# A nanobody against the strand surface of a bacterial glyoxalase

The surface covered by the nanobody lay across several strands of a glyoxalase from Gammaproteobacteria. Methionine, valine and aromatic side chains gave the strands a largely nonpolar character, while the adjoining loops presented charged groups of both signs.

Target sequence: MISYVTVGTNDFARAEGFFNELLVELNVAQSMKTDRMIFWADESQGVGFSVVKPLDGEPATVGNGVMIALSAKDKDQVDRAYHKALSLGGTDEGEPGIRGLGFYVAYFRDLDGNKFNIFCAKP

Starting nanobody sequence: QVQLVESGGGLVQAGGSLTLSCVASGRTRFVQLMGWFRQAPGKEREFVAAIDWSGGGTNYADSVKGRFTISRDDAKNTVYLQMNSLKPEETAVYYCAASNILYSPDDGSWYGYWGQGTQVTVSS

The predicted pose of the binder on its target:
Amino acid sequence: MISYVTVGTNDFARAEGFFNELLVELNVAQSMKTDRMIFWADESQGVGFSVVKPLDGEPATVGNGVMIALSAKDKDQVDRAYHKALSLGGTDEGEPGIRGLGFYVAYFRDLDGNKFNIFCAKP
Amino acid sequence: QVQLVESGGGLVQAGGSLTLSCVASGRTRFVQLMGWFRQAPGKEREFVAAIDWSGGGTNYADSVKGRFTISRDDAKNTVYLQMNSLKPEETAVYYCAASNILYSPDDGSWYGYWGQGTQVTVSS
């Protein structure tokens, strides 16, 4: 069972701003911050998300094939979170739309290149 | 937020023993790591011991191994530091700390929650 996920950043303040504004759309607030990491706790799922400066002090990189799926309650929340991500400078990786298995899904990357989707069950 | 309250500090003679307690309250569900750090006057804060909240794993600074034991009581959200064979150079303010991340337990920069500290004075 996943307890939390970390992604790396090369610009800590920028990443904080991005995820604070993005995760508000998903009703998730920042719960802890140090000089090296920020943690957001999703009380509804019992799962954490964190942005970190890499432990070894080297530049953060993106793992090929890594994607983090963020669940939303409905289509409107998917749309708001996706557009919020792009308005914050995120990279478009797929507009909101129905996928063949009955999900409504959008894809983007954060400003460090980490890939995400926002999804909900098809209404 | 997580609040940490230390207790159990005081004056003890060299070679003596003392037990520190740290009670955690608030949003403790996401705490992964709790630990103890100490700071003597004019010195930098240093790692003492840490305990993994979910798995019971422990870590100790080399200077305290065999003399100090960290433990926890899940029902009370409390972490204990049993300190035996205390030395005068261990006089310091002892701080309880906690983190939502289980990374380098001996590196205080990963701990986001800190108590107010409790004074331990070891007389010669």

All structures and outcomes described here were computed by a predictive model, and real binding may differ. Residues are numbered sequentially along each chain, without an antibody numbering scheme.

In the starting design, CDR1 placed Phe30 against target Phe39, Ala41, Glu43, Gly46 and Val47, with Arg27 and Arg29 also engaging target Glu43. From CDR3, Ile101 rested on target Tyr4, Met37 and Phe39, Trp110 covered target Arg36, Met37, Val52 and Leu55, and Asp107 formed a salt bridge with target Arg36. Each subsequent design carried mutations in the nanobody and was compared with the current lead, the best design up to that point.

## CDR3 beside target Leu55 and Tyr4

Mutation of serine 104 to threonine gave a predicted loss in binding relative to the starting design. The serine had only grazed target Leu55, yet with threonine the nanobody could not be placed on the target with confidence. So marginal a contact did not explain the loss, although a branched side chain may have disturbed the shape of the loop. Ser104 was kept.

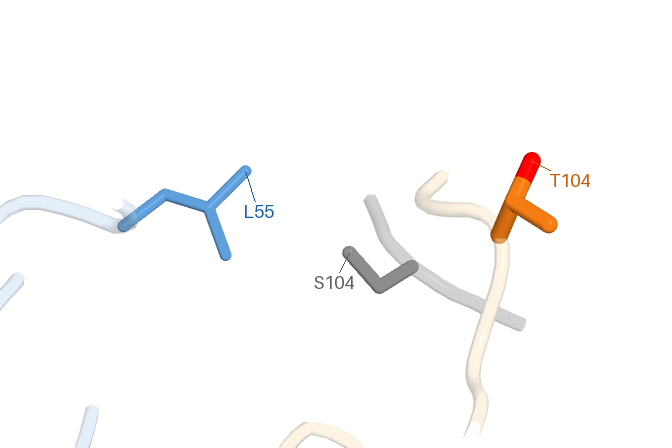
Serine 104 to threonine beside target Leu55, with the old side chain in gray, the new one in orange and the target residue in blue. Each close-up shows one of several predicted models, with close polar atoms joined by dashes; some don't hold up in repeat predictions, and the text doesn't count them.

Changing leucine 102 to asparagine left predicted binding about the same. The backbone hydrogen bond from this position to target Tyr4 gave way to a faint contact, while nanobody Tyr103 gained packing against target Val52. These shifts may have offset each other, and the starting design remained the current lead.

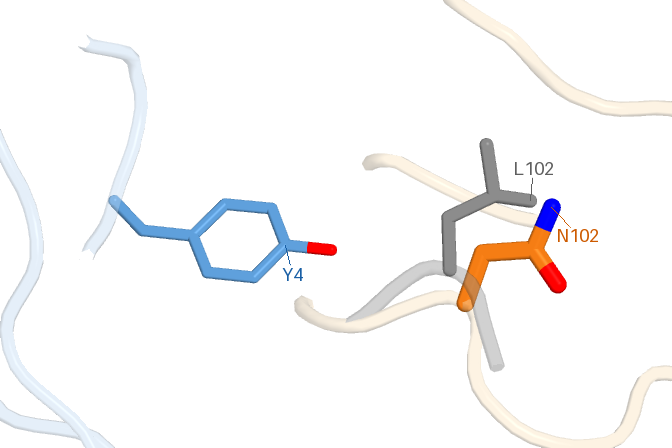
Leucine 102 to asparagine, shown with target Tyr4.

## The strands around target Met32 and Phe39

A design combining phenylalanine 30 to methionine with asparagine 100 to arginine was predicted to bind about as well as the current lead. Met30 preserved the packing on target Phe39, Ala41, Gly46 and Val47 but not Glu43, and Arg100 lay against target Met32 and Phe39 as the asparagine had. Elsewhere, nanobody Gln1 reached target Ser31, and nanobody Tyr103 lost its packing on target Leu55. The flexible replacements apparently covered much the same surface, and neither was carried forward.

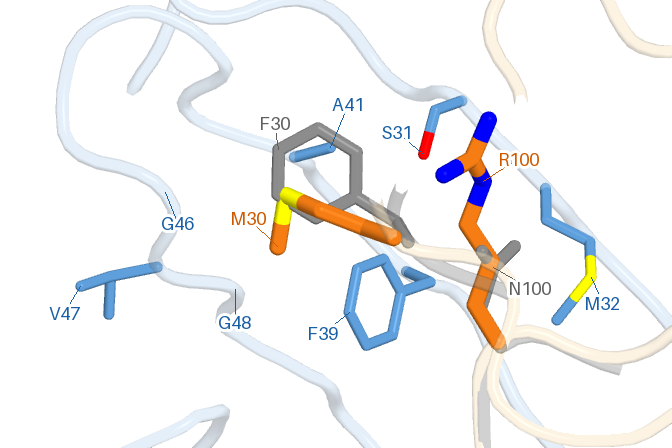
Phenylalanine 30 to methionine and asparagine 100 to arginine, with target residues including Met32, Phe39, Ala41 and Val47.

With serine 99 to methionine, the nanobody was predicted to bind far worse. Ser99 had made only glancing contact with target Met32, and the mutant had no reliable modelled placement. Although methionine generally suits a nonpolar neighbour, this position may have lacked room for it.

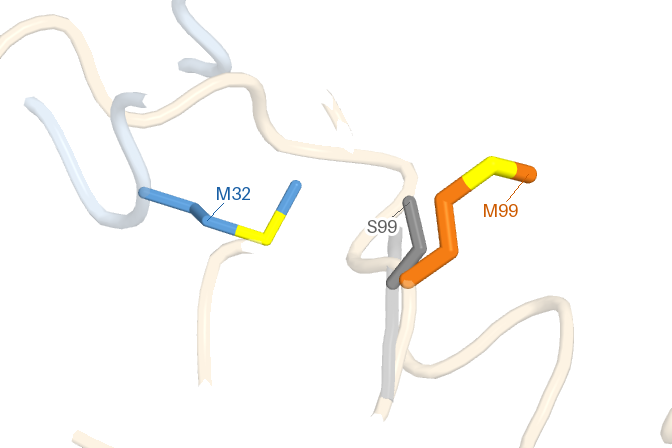
Serine 99 to methionine near target Met32, with the variant laid onto the earlier design's pose.

Pairing serine 99 to asparagine with serine 109 to glycine produced a large predicted loss. In the current lead, Ser109 lay against target Arg36 and made a backbone hydrogen bond to target Thr34, whereas the mutant's position on the target was uncertain. Crowding at position 99 or added flexibility from the glycine could have been responsible, but the two were not separated.

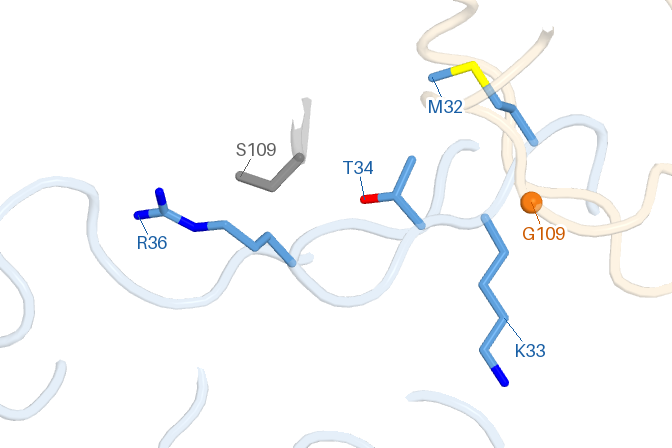
Serine 109 to glycine with target Met32, Lys33, Thr34 and Arg36, the variant overlaid on the earlier design's pose.

## CDR1 between target Ser3 and Glu43

The design carrying glutamine 32 to lysine was predicted to bind better, and it became the current lead. Like the glutamine, nanobody Lys32 hydrogen-bonded to target Ser3 and lay against target Tyr4. Lysine can suit such a site by resting its hydrocarbon stem on a ring while its amino group donates a hydrogen bond. The unchanged contacts did not explain the gain, however, and any benefit from the added charge remained an inference.

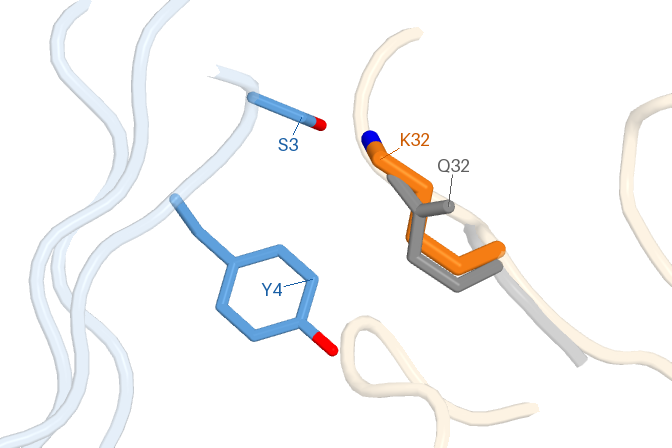
Glutamine 32 to lysine beside target Ser3 and Tyr4.

Arginine 27 to phenylalanine, together with phenylalanine 30 to histidine, led to a predicted loss. Phe27 still touched target Glu43 but could not replace the salt bridge, and the bridge that nanobody Arg29 made to the same glutamate in the current lead also disappeared. His30 retained most of the old packing and added hydrogen bonds to the backbone of target Asp42 and Gln45. The lost charge pairing plausibly outweighed these new bonds, though neither mutation was examined alone.

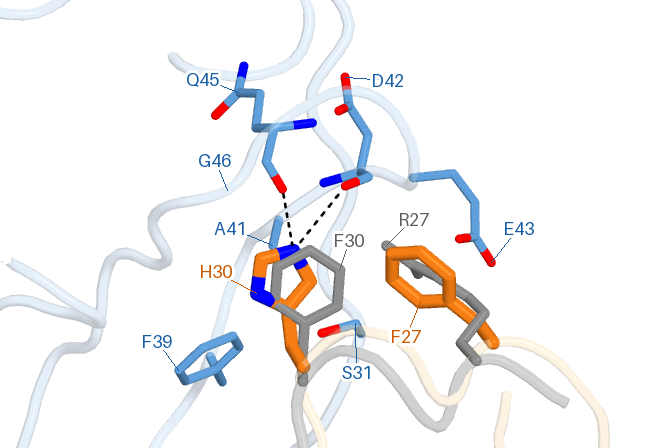
Arginine 27 to phenylalanine and phenylalanine 30 to histidine, with target residues including Phe39, Asp42, Glu43 and Gln45.

When arginine 29 to isoleucine was combined with serine 104 to phenylalanine, the design was predicted to bind far worse. Arg29 had held target Glu43 through a salt bridge and a hydrogen bond to its backbone, and Ser104 had sat at the fringe of target Leu55. No dependable arrangement emerged for the mutant. Isoleucine cannot pair with a carboxylate, but position 104 had already proved sensitive, so either mutation could have contributed.

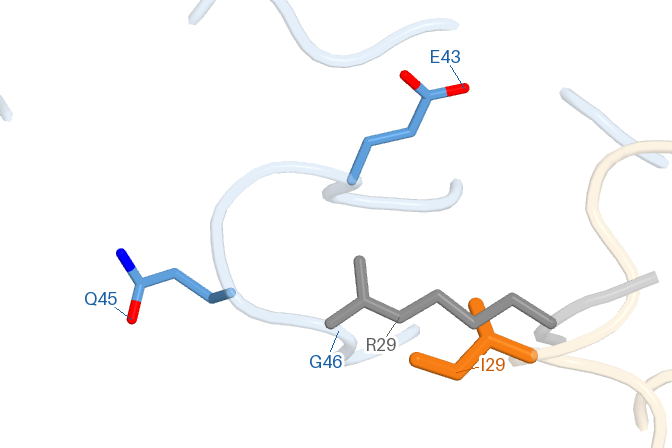
Arginine 29 to isoleucine near target Glu43, Gln45 and Gly46.

## Target Phe39 and the flanking loops

Mutating asparagine 100 to tyrosine brought a predicted gain. Tyr100 kept the contacts with target Met32 and Phe39 and extended them to target Ser31, while nanobody Phe30 ceased to pack against target Phe39. A broad aromatic ring probably complemented the methionine and phenylalanine better than either the small amide or the arginine tried earlier. This design, carrying Lys32 and Tyr100, became the current lead.

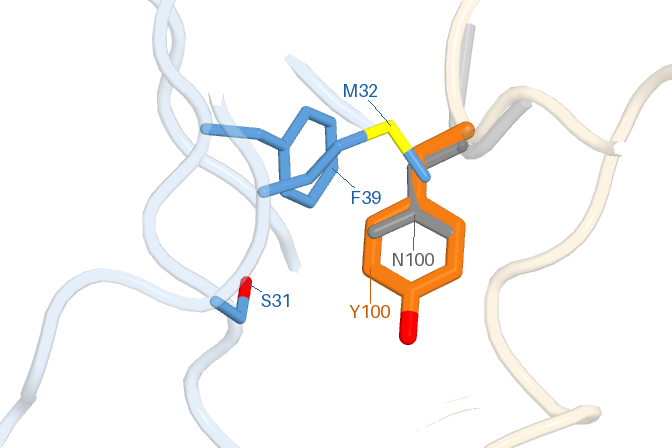
Asparagine 100 to tyrosine with target Ser31, Met32 and Phe39.

Phenylalanine 30 to isoleucine and aspartate 107 to serine together caused a large predicted loss. Whereas Phe30 had rested on target Ala41, Glu43 and Gly46, Ile30 only brushed the first two. Ser107 lost the salt bridge to target Arg36 and found no stable partner. Nanobody Arg29 also lost its hydrogen bond to the backbone of target Glu43, and nanobody Ile101 its packing on target Phe39. Both binding loops thus appeared to loosen, although the share due to each mutation was unknown.

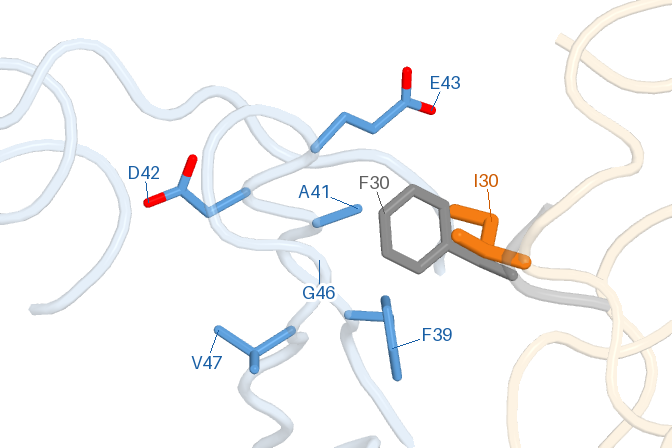
Phenylalanine 30 to isoleucine, with target residues including Phe39, Ala41, Glu43 and Gly46.

## CDR3 along target Ser31 to Thr34

Changing tyrosine 111 to valine yielded a design predicted to bind far worse. The tyrosine had scarcely reached target Thr34, yet without it the complex could not be modelled confidently. Direct contact offered little explanation, and the ring may instead have supported the fold of CDR3 next to nanobody Trp110.

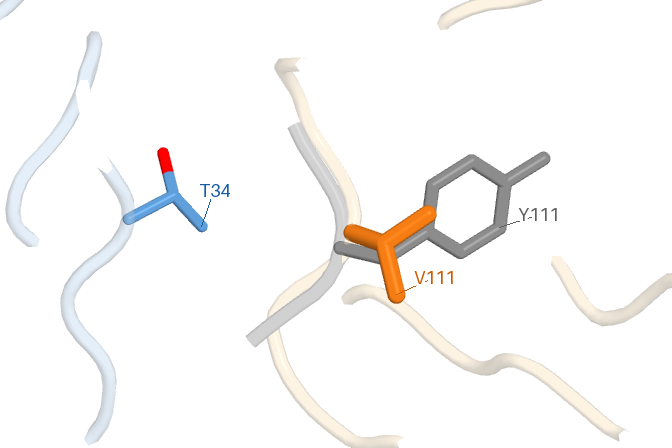
Tyrosine 111 to valine beside target Thr34.

Tyrosine 113 to arginine made no appreciable difference to predicted binding. Arg113 reproduced both the hydrogen bond to the backbone of target Ser31 and the packing on target Met32, suggesting that another long side chain could serve here. Nanobody Arg27 and Phe30 gained contacts with target Ser31 and Phe39, respectively, without evident benefit, and Tyr113 was retained.

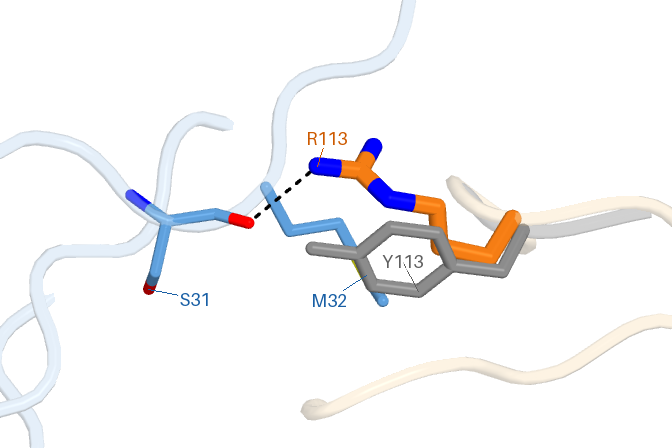
Tyrosine 113 to arginine with target Ser31 and Met32.

After mutation of serine 99 to glutamine, the nanobody was predicted to bind worse. The serine had lightly touched target Met32 and Met37, and the glutamine kept only the former contact. That small difference explained little. However, methionine, asparagine and glutamine are all larger than serine and all appeared in poorer designs, consistent with limited space at this position.

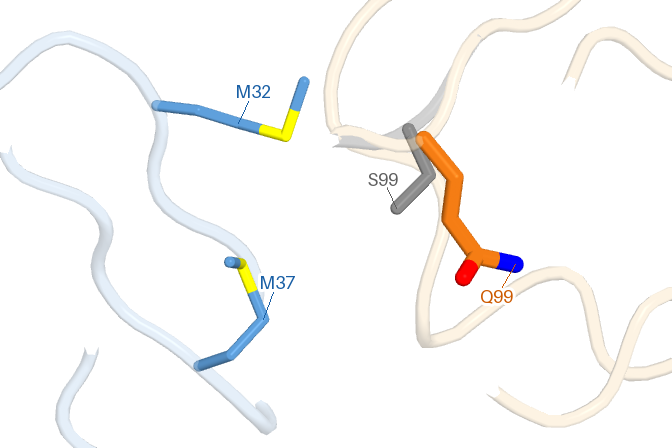
Serine 99 to glutamine near target Met32 and Met37.

## The rim at target Leu55, Glu43 and Tyr4

For serine 104 to aspartate, the predicted loss was large. Both side chains merely skimmed target Leu55, so the contacts did not account for the result. Taken with the threonine and phenylalanine designs, it suggested that this part of CDR3 depended on a small, uncharged, unbranched residue.

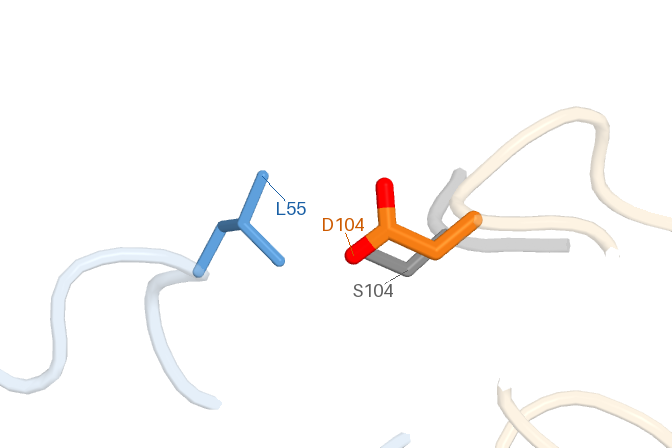
Serine 104 to aspartate beside target Leu55.

Arginine 29 to lysine with tyrosine 113 to phenylalanine left predicted binding essentially level. Lys29 kept only a faint contact with target Glu43, losing the salt bridge and hydrogen bond. Phe113 stayed against target Met32 but, lacking a hydroxyl, no longer bonded to the backbone of target Ser31. These polar contacts therefore seemed dispensable in this setting, and the current lead was unchanged.

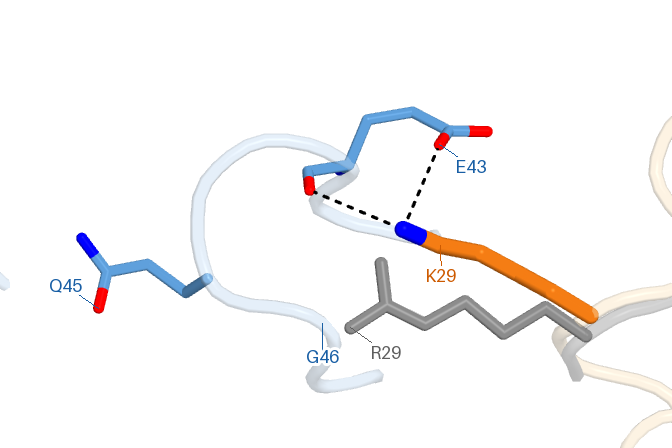
Arginine 29 to lysine with target Glu43, Gln45 and Gly46.

A design joining alanine 98 to leucine with leucine 102 to asparagine was predicted to bind better and became the current lead. Leu98, like the alanine, made only marginal contact with target Met32. Asn102 preserved the backbone hydrogen bond to target Tyr4 and added another through its amide side chain, which leucine could not offer. The same asparagine had been neutral in the starting design, where this bond did not form. Leu98 or the mutations adopted in between may have helped to position it, so the gain could not be assigned to either mutation alone.

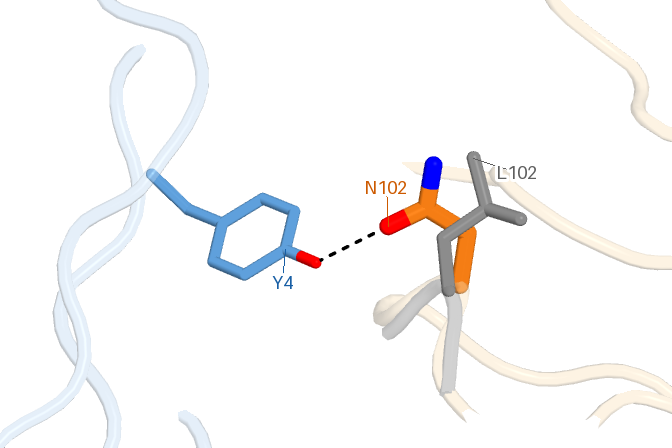
Leucine 102 to asparagine beside target Tyr4.

## The interface as a whole

The best design overall carried glutamine 32 to lysine, alanine 98 to leucine, asparagine 100 to tyrosine and leucine 102 to asparagine. It was predicted to bind far better than the starting nanobody, and its interface was modelled with confidence.

Final nanobody sequence: QVQLVESGGGLVQAGGSLTLSCVASGRTRFVKLMGWFRQAPGKEREFVAAIDWSGGGTNYADSVKGRFTISRDDAKNTVYLQMNSLKPEETAVYYCALSYINYSPDDGSWYGYWGQGTQVTVSS

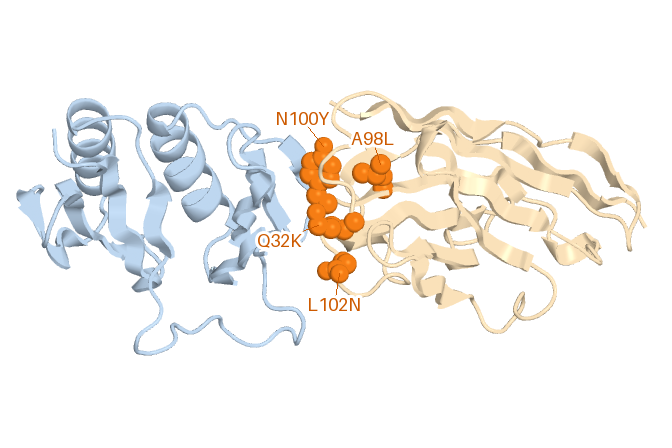
The whole final complex, with the target in pale blue, the nanobody in pale orange and the side chains that differ from the start as orange spheres.

The predictions favored a binder that covered the nonpolar strands with large side chains and met the charged loops with opposite charges. In CDR1, this meant Arg27 paired with target Glu43, Lys32 at target Ser3 and Tyr4, and phenylalanine or possibly methionine at position 30. In CDR3, they favored aromatic Tyr100 over target Met32 and Phe39, and Asn102, accompanied by Leu98, hydrogen-bonding to target Tyr4. Nanobody Asp107 remained paired with target Arg36, while nanobody Ile101, Tyr103 and Trp110 supplied further packing but were never varied. Position 113 accepted other large side chains that stayed against target Met32.

The predictions disfavored enlarging nanobody Ser99, replacing Ser104 and reducing Tyr111 to valine, even though these residues hardly met the target. Designs that removed the charge at nanobody position 27, 29 or 107 also fared worse, although always alongside a second mutation. The preferred binder thus kept its complementary charges and the residues that appeared to shape CDR3, and refined positions already facing the target.